Biochemist: An arginine on a loop of the target, citrate lyase holo-[acyl-carrier protein] synthase from Bacillota, forms a salt bridge with our 63-residue minibinder. What surrounds it?

The target sequence is MNKKEQVIEEILNAREKRAEMQRELINIYKNTLISFTLNIPGVEKHNPTFTKIHENGIELLEEELEKQNIKLLHKIVQTTADGDEAFLVVDADQWRVKRVTTSIEENHKLGRLFDFDVINVNGEQVSRSGIGLHSRKCLLCNNSAKACGRSRNHSVSELLYKIYELIDYEELYISNF

The starting binder is MEEFRRYVEILAHSFDISIKELARILINRLEKKLERDGDKMTEEERERYEELIEFLKEILRNE

Structure prediction before any mutation:
């Protein structure tokens, strides 16, 4: 087994453990869960830059939850082979939570990189269509991200180039102001 | 099987590896799952895993 295949194996293991944690938190708290990761293509899922962006995403989420008077019941933040992940258990209904997370994804310059997965008390993923919104858009084009990924329209290299371009713009802009 | 084929293709693309490389990884994972948990599975579940493994092995044979 080559090194790249070993890295992929570890990524898949981490995804499996994430799903287990989601089920455990739902069983313990019986409340709406936000599972937060970054949409990073390729096998390099973690570095200090991505960790900082993930931390910024958590800060944005917590600020909006507080603004909406949504109580945070539990928070876990971890670094895994599949990148940084966070779990936030919140005291609000699935649709209210989905509107909060979608607003962040749509309105932030790095929002297309944020993957806020909302999971209801039954362990089911809450969809954007359930609040009357279209699917998440591709980083590179106006097609839905799901449809674009299915057709494999863009290479990993093109997607990574765009991601780093967006990160550089955000760091330069925010750091100077 | 068509949805599974698409899933395998998309996942291989996202990792920037060939479909054969991903197929080897998935076969290993599915076989280990059967070894660990096969006695806790229904007959339909075991047949599903075996069907998926055979599909993946065909990918290795053909390309």
């Amino acid at each position: 087994m080559n090194k790249k295949e070993q890295v992929i194996e570890e990524i898949l293991n981490a995804r499996e453990k994430r799903a287990e944690m989601q089920r455990e938190l739902i069983n313990i708290y019986k409340n709406t869960l936000i599972s937060f990761t970054l949409n990073i293509p390729g096998v390099e899922k973690h570095n200090p830059t991505f960790t900082k962006i993930h931390e910024n995403g958590i800060e944005l989420l917590e600020e909006e939850l507080e603004k909406q008077n949504i109580k945070l019941l539990h928070k876990i933040v971890q670094t895994t082979a599949d990148g940084d992940e966070a779990f936030l258990v919140v005291d609000a209904d699935q649709w209210r939570v989905k509107r909060v997370t979608t607003s962040i994804e749509e309105n932030h310059k790095l929002g297309r990189l944020f993957d806020f997965d909302v999971i209801n008390v039954n362990g089911e993923q809450v969809s954007r269509s359930g609040i009357g919104l279209h699917s998440r858009k591709c980083l590179l084009c106006n097609n839905s991200a799901k449809a674009c990924g299915r057709s494999r329209n863009h290479s990993v290299s093109e997607l990574l180039y765009k991601i780093y371009e967006l990160i550089d713009y955000e760091e330069l802009y925010i750091s100077n102001f | 099987m068509e949805e599974f084929r698409r899933y395998v293709e998309i996942l291989a693309h996202s990792f920037d590896i060939s479909i054969k490389e991903l197929a080897r990884i998935l076969i290993n994972r599915l076989e280990k799952k059967l070894e660990r948990d096969g006695d806790k599975m229904t007959e339909e579940e075991r047949e599903r895993y075996e069907e998926l493994i055979e599909f993946l092995k065909e990918i290795l044979r053909n390309e």

Structural biologist: That is target R152, in a basic region with K146 and R150. The site also includes a target helix bearing nonpolar I8, I11 and L12 alongside acidic E5, E9 and E16. All structures and binding outcomes here are computed, and none is measured. Each variant is compared with the reference, the best design so far.

Biochemist: Binder L26, in helix 2, only grazes target L12. What does L26P do?

Structural biologist: It is predicted to weaken binding greatly, and no reliable pose emerges. Proline lacks a backbone NH, so it probably disrupts the helix.

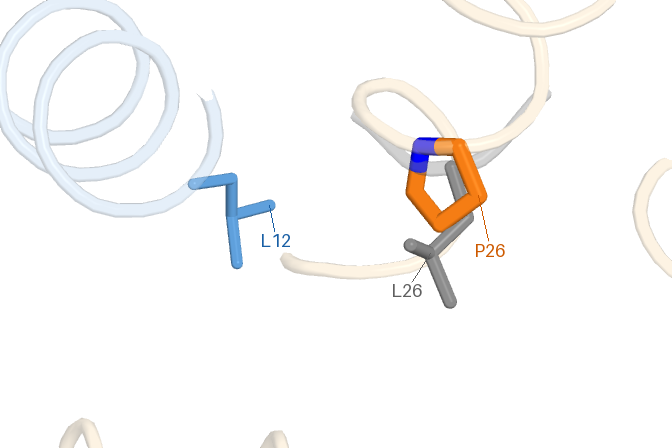
L26P beside target L12, with the old side chain gray, the new one orange and target residues blue. The close-ups each come from a single predicted structure, whose polar contacts are dashed; the text follows the consensus of the predictions, so the two can differ.

Biochemist: What about E9R, F15L and E21V together? Binder E9 pairs with target R152, binder F15 packs against target I8, I11, L12 and V43, and binder E21 sits near the like-charged target E5.

Structural biologist: The combination is computed to be unfavorable. Binder R9 finds no steady partner, L15 retains only target I11, and V21 rests on target E5. Reduced nonpolar packing is a plausible cause, though the mutations cannot be separated.

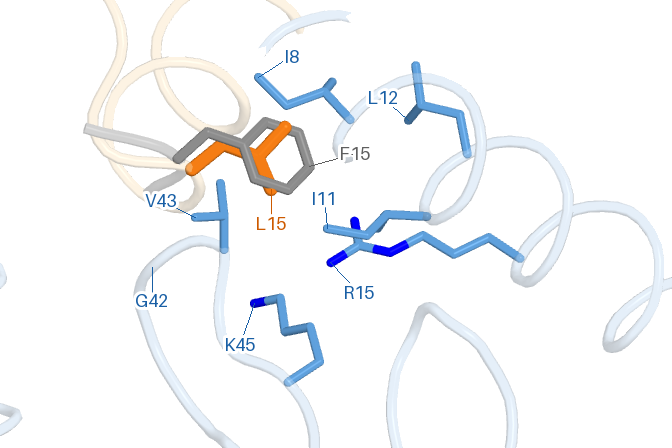
F15L among target I8, I11, L12 and V43.

Biochemist: And R6N, E9L and R24K? Binder R6 lies against target R150, while binder E9 and R24 form salt bridges with target R152 and E5, respectively.

Structural biologist: Together they are predicted to strengthen binding, and this becomes the reference. Binder N6 and L9 both pack against target R150, while K24 has no lasting contact. Binder I10 also gains target K146, binder H13 gains target G149, and the F15 backbone hydrogen-bonds to target K4. Removing a positive charge beside R150 may let helix 1 settle closer, but no single mutation can take the credit.

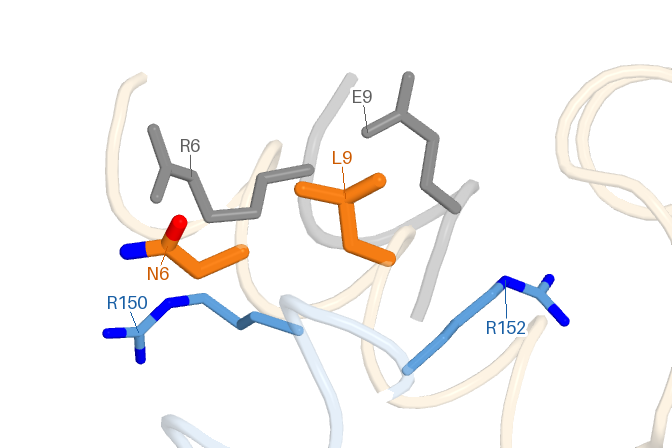
R6N and E9L near target R150 and R152.

Biochemist: How does F15Q fare? That binder phenylalanine, in helix 1, covers target I8, I11, L12 and V43.

Structural biologist: It is predicted to be very harmful, leaving no dependable pose. A polar amide is presumably a poor substitute for a broad ring on that greasy patch.

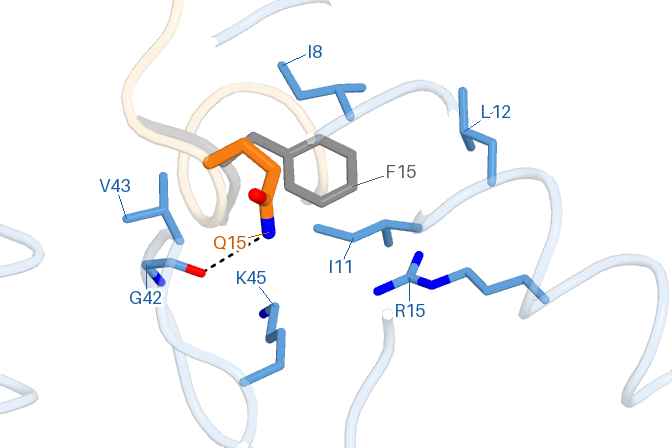
F15Q with target I8, I11, L12 and V43.

Biochemist: Take H13R, F15H and R29F. Binder H13 touches target G149 and R152 and hydrogen-bonds to the H154 backbone. Binder F15 covers the nonpolar patch. Binder R29 packs against target E9 and L12, pairs with E9 and E16, and hydrogen-bonds to N13.

Structural biologist: Binding is predicted to weaken sharply, and the binder cannot be placed with confidence. Separate attachment points change at once, so any of them could be responsible.

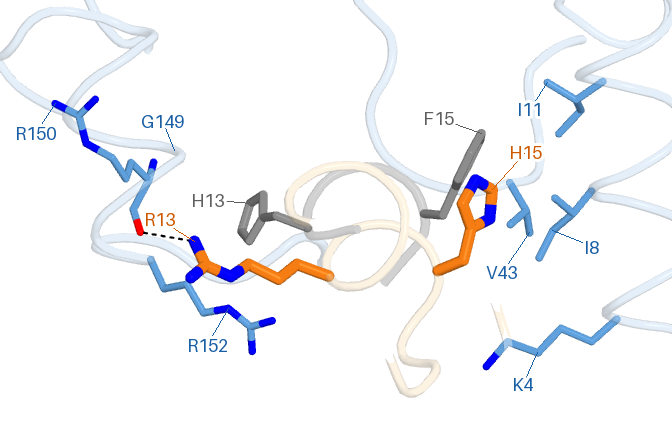
F15H and H13R with target I8, I11, V43, G149 and R152.

Biochemist: Binder I10, in helix 1, leans on target K146 and R150. What happens with I10Y?

Structural biologist: It is predicted to be harmless, with no real gain, so the reference stands. Tyrosine keeps target K146 and trades R150 for G149, apparently an even exchange.

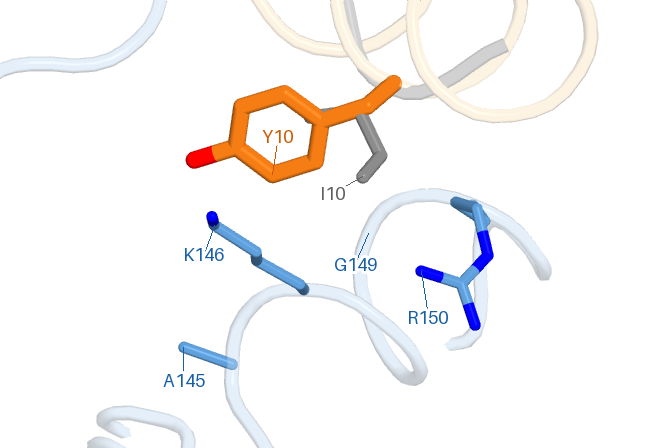
I10Y beside target K146, G149 and R150.

Biochemist: What of S14K? Binder S14, also in helix 1, makes a backbone-to-backbone hydrogen bond with target G42.

Structural biologist: This one is computed to be unfavorable. The backbone bond survives and lysine adds a hydrogen bond to target N39, but its charge lies close to target R15. Repulsion probably outweighs the new bond.

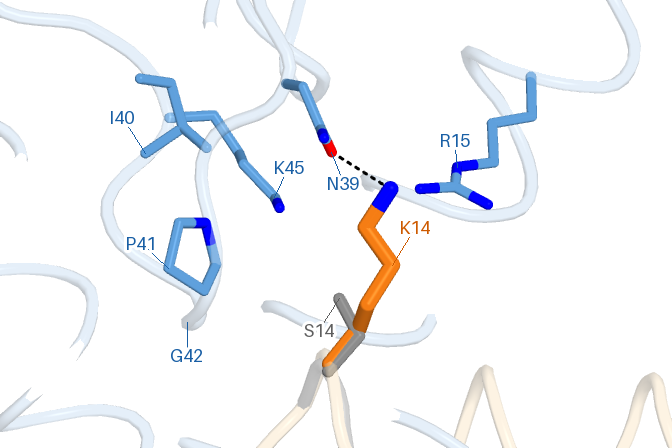
S14K near target R15, N39, G42 and K45.

Biochemist: And I19A, where the binder's helix 2 just brushes target R152?

Structural biologist: Predicted binding is essentially unchanged, and we keep the reference. Alanine brushes R152 too, suggesting that this side chain contributes little to the interface.

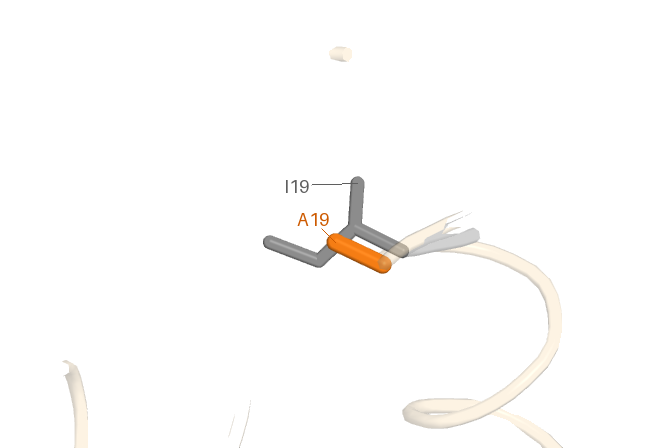
I19A, with no target residue close enough to be drawn.

Biochemist: Suppose F15T replaces the binder ring that spans target I8, I11, L12 and V43.

Structural biologist: Threonine is computed to be strongly unfavorable. It reaches only target I8, and seems too short and polar to cover the patch.

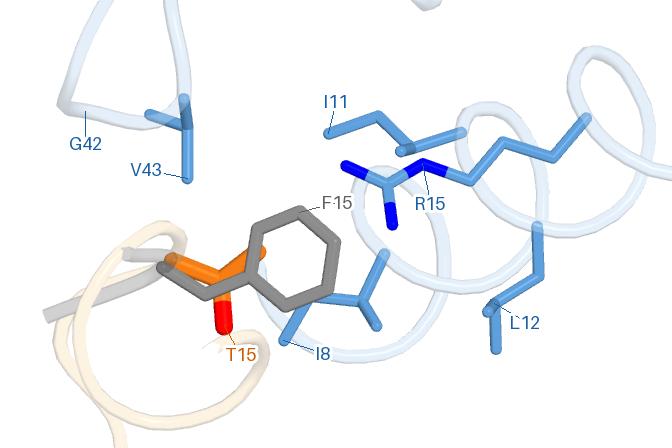
F15T facing target I8, I11, L12 and V43.

Biochemist: What does H13L do? The binder histidine, in helix 1, contacts target G149 and R152 and bonds to the H154 backbone.

Structural biologist: It is predicted to weaken binding. Leucine holds on to target R152 alone. Binder I10 also loses target K146, and the backbone bonds from binder F15 to target K4 and binder I17 to target R152 disappear. Histidine's hydrogen bond, which a leucine side chain cannot make, may help position this whole stretch.

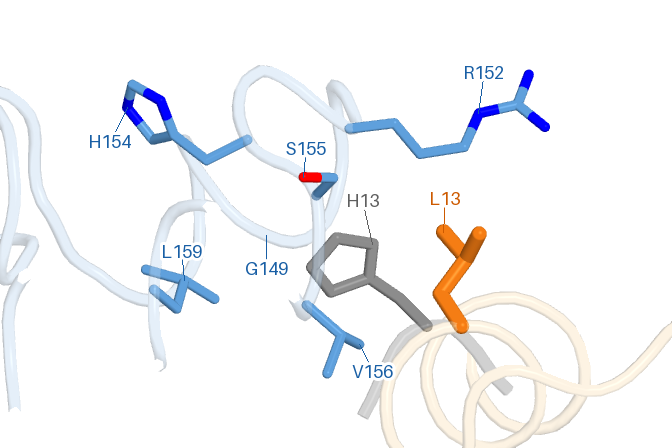
H13L with target G149, R152 and H154.

Biochemist: Consider N6M, H13T and F15Q. Binder N6 rests on target R150, binder H13 bonds to the target H154 backbone, and binder F15 sits on the nonpolar patch.

Structural biologist: The set is predicted to be severely harmful, with no trustworthy pose. F15Q did that by itself, so we learn little about the other two mutations.

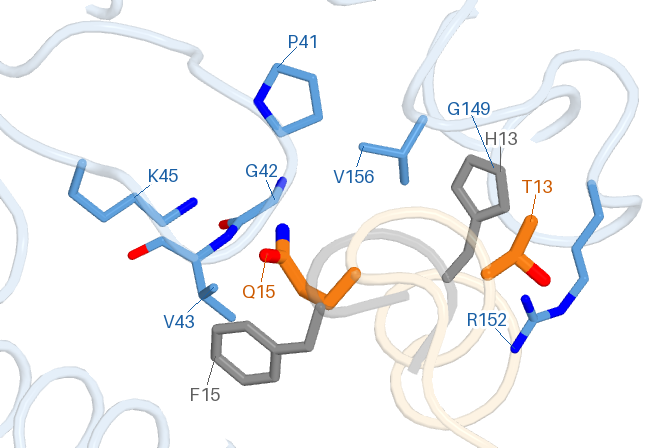
F15Q and H13T, with the variant laid onto the earlier design's pose, near target V43, G149 and R152.

Biochemist: How about I10E, at the binder position lying against target K146 and R150?

Structural biologist: It is computed to be favorable and becomes the reference. Glutamate preserves both packing contacts and adds a salt bridge to target R150. Since tyrosine made no difference, complementary charge probably matters more here than bulk.

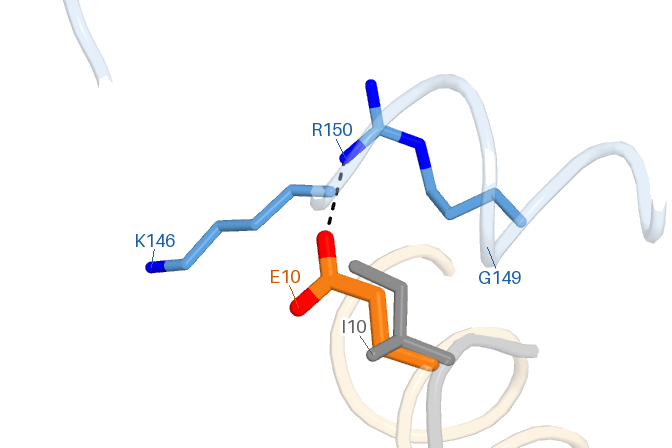
I10E beside target K146 and R150.

Biochemist: Now E10R, I25V and R29E. Binder E10 pairs with target R150, binder I25 packs against target E5 and I8, and binder R29 pairs with target E9 and E16.

Structural biologist: A large loss of binding is predicted. Binder R10 now faces positive target K146 and R150, binder E29 faces negative target E9, and V25 loses target I8. A new salt bridge joins binder K32 to target E9. The charge reversals are likely culprits, although their shares and that of the smaller valine are unresolved.

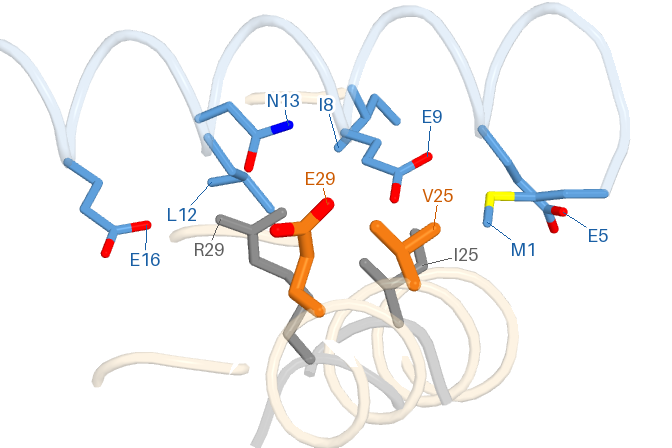
R29E and I25V with target E5, I8, E9 and E16.

Biochemist: What about L9Y, A12E and R29Y? Binder L9 touches target R150, the binder A12 backbone bonds to target R152, and binder R29 engages target E9, L12, N13 and E16.

Structural biologist: They are computed to be highly unfavorable together. Binder Y9 has no stable contact, while E12 pairs with target R152. Binder Y29 packs against target L12 and N13 and hydrogen-bonds to E16 and the N13 backbone. Binder N28 and K33 pick up target E9 and E16, respectively. However, binder E10 loses target R150, binder F15 loses target L12, and the R29 salt bridges are gone. The new contacts seem not to repay those losses, whichever mutation causes them.

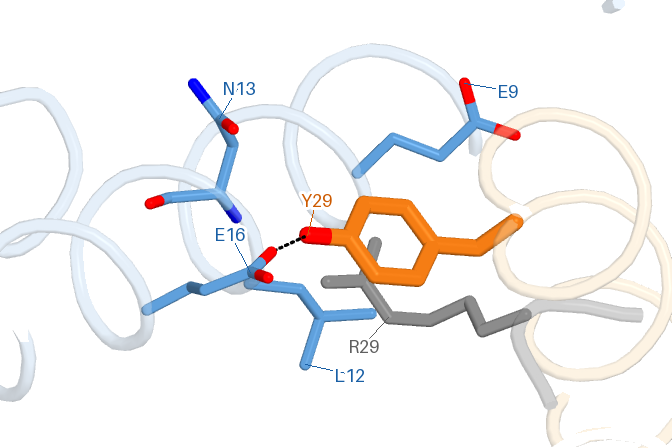
R29Y with target E9, L12, N13 and E16.

Biochemist: Binder I25, in helix 2, packs against target E5 and I8. What is the effect of I25S?

Structural biologist: Serine is predicted to weaken binding substantially. It only skims target I8, E9 and L12, so a larger nonpolar side chain is probably needed to fill this space.

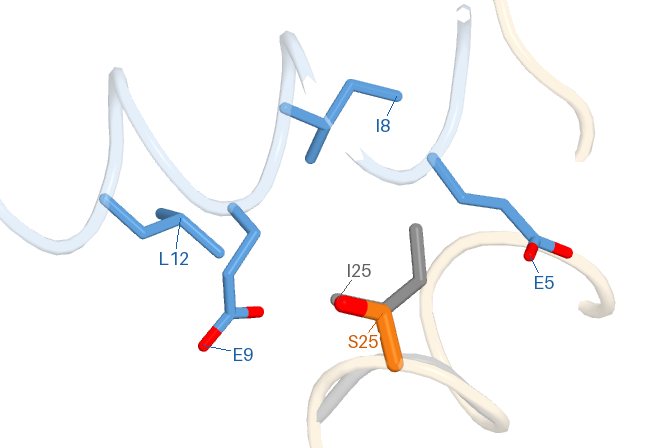
I25S near target E5, I8, E9 and L12.

Biochemist: And L22F? That leucine in binder helix 2 has no consistent target contact.

Structural biologist: The mutation is predicted to be harmless but no improvement, so it is not carried forward. The ring grazes target I8 and L12, apparently too lightly to matter.

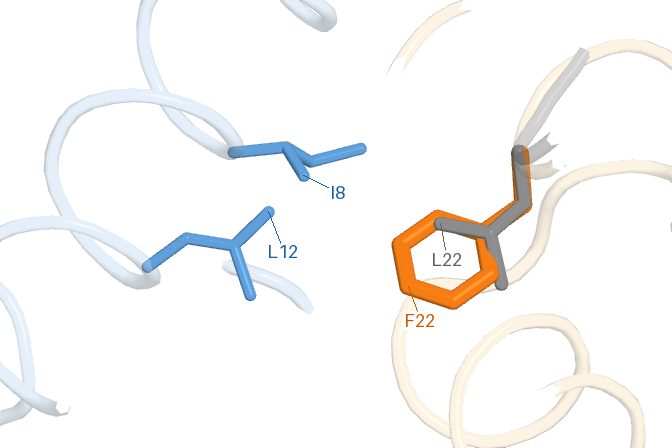
L22F near target I8 and L12.

Biochemist: What does S14E do, where the binder backbone bonds to target G42?

Structural biologist: It is predicted to be helpful, and this variant is the new reference. Glutamate keeps the backbone bond and forms salt bridges with target R15 and K45. Binder R29 also gains a hydrogen bond to the target E9 backbone. Lysine here was computed to be unfavorable, so the sign of the charge is the likely explanation.

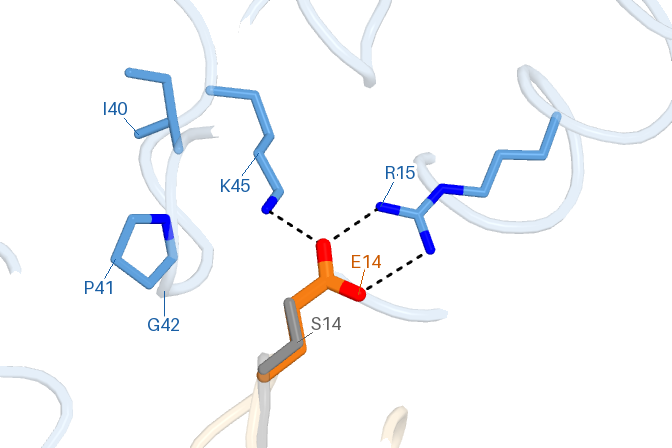
S14E with target R15, G42 and K45.

Biochemist: Binder N6, in helix 1, rests against target R150. How does N6Y compare?

Structural biologist: It is computed to be neutral, and N6 stays. Tyrosine packs against the same arginine, and its extra bulk appears to add nothing.

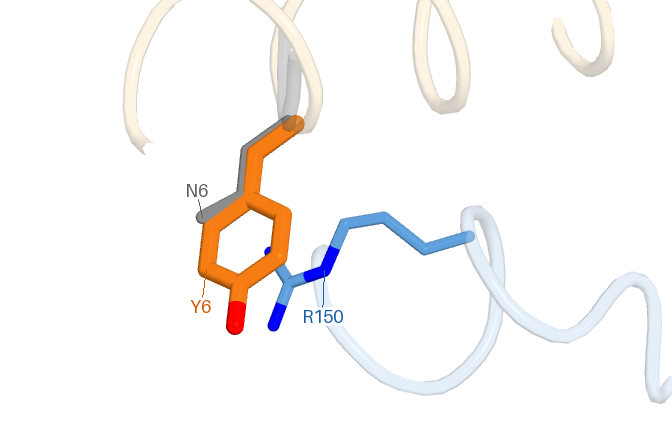
N6Y beside target R150.

Biochemist: Which design comes out best overall?

Structural biologist: The one carrying R6N, E9L, I10E, S14E and R24K. It is predicted to bind far better than the start, with a confidently modelled interface.

Its sequence is MEEFRNYVLELAHEFDISIKELAKILINRLEKKLERDGDKMTEEERERYEELIEFLKEILRNE

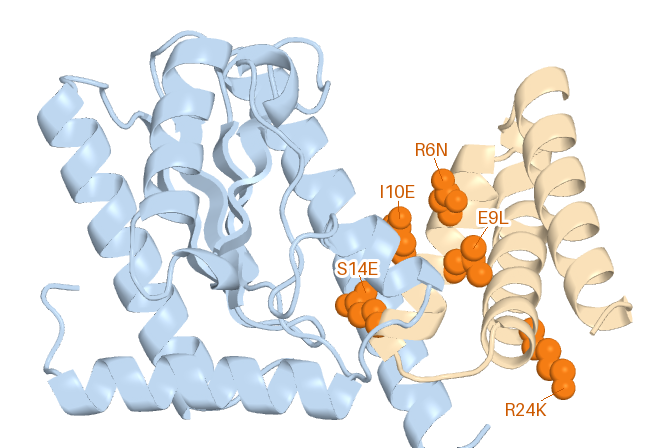
The whole final complex, with the target pale blue, the binder pale orange and side chains that differ from the start as orange spheres.

Biochemist: So what does this target want from a binder?

Structural biologist: The predictions favor large nonpolar side chains on the patch around target I8, with phenylalanine at binder 15 and isoleucine at 25. They favor glutamate at binder 10, facing target K146 and R150, and at 14, facing target R15 and K45. Histidine at binder 13 supplies a hydrogen bond to the target H154 backbone. Arginine at binder 29 complements target E9 and E16, though it is only ever changed alongside other residues, and the support for leucine at 9 is similarly indirect.

Binder positions 6, 19 and 22 tolerate the substitutions tried. The predictions argue against small or polar residues at 15 and 25, leucine at 13, proline within helix 2, and positive charge facing the target's basic residues.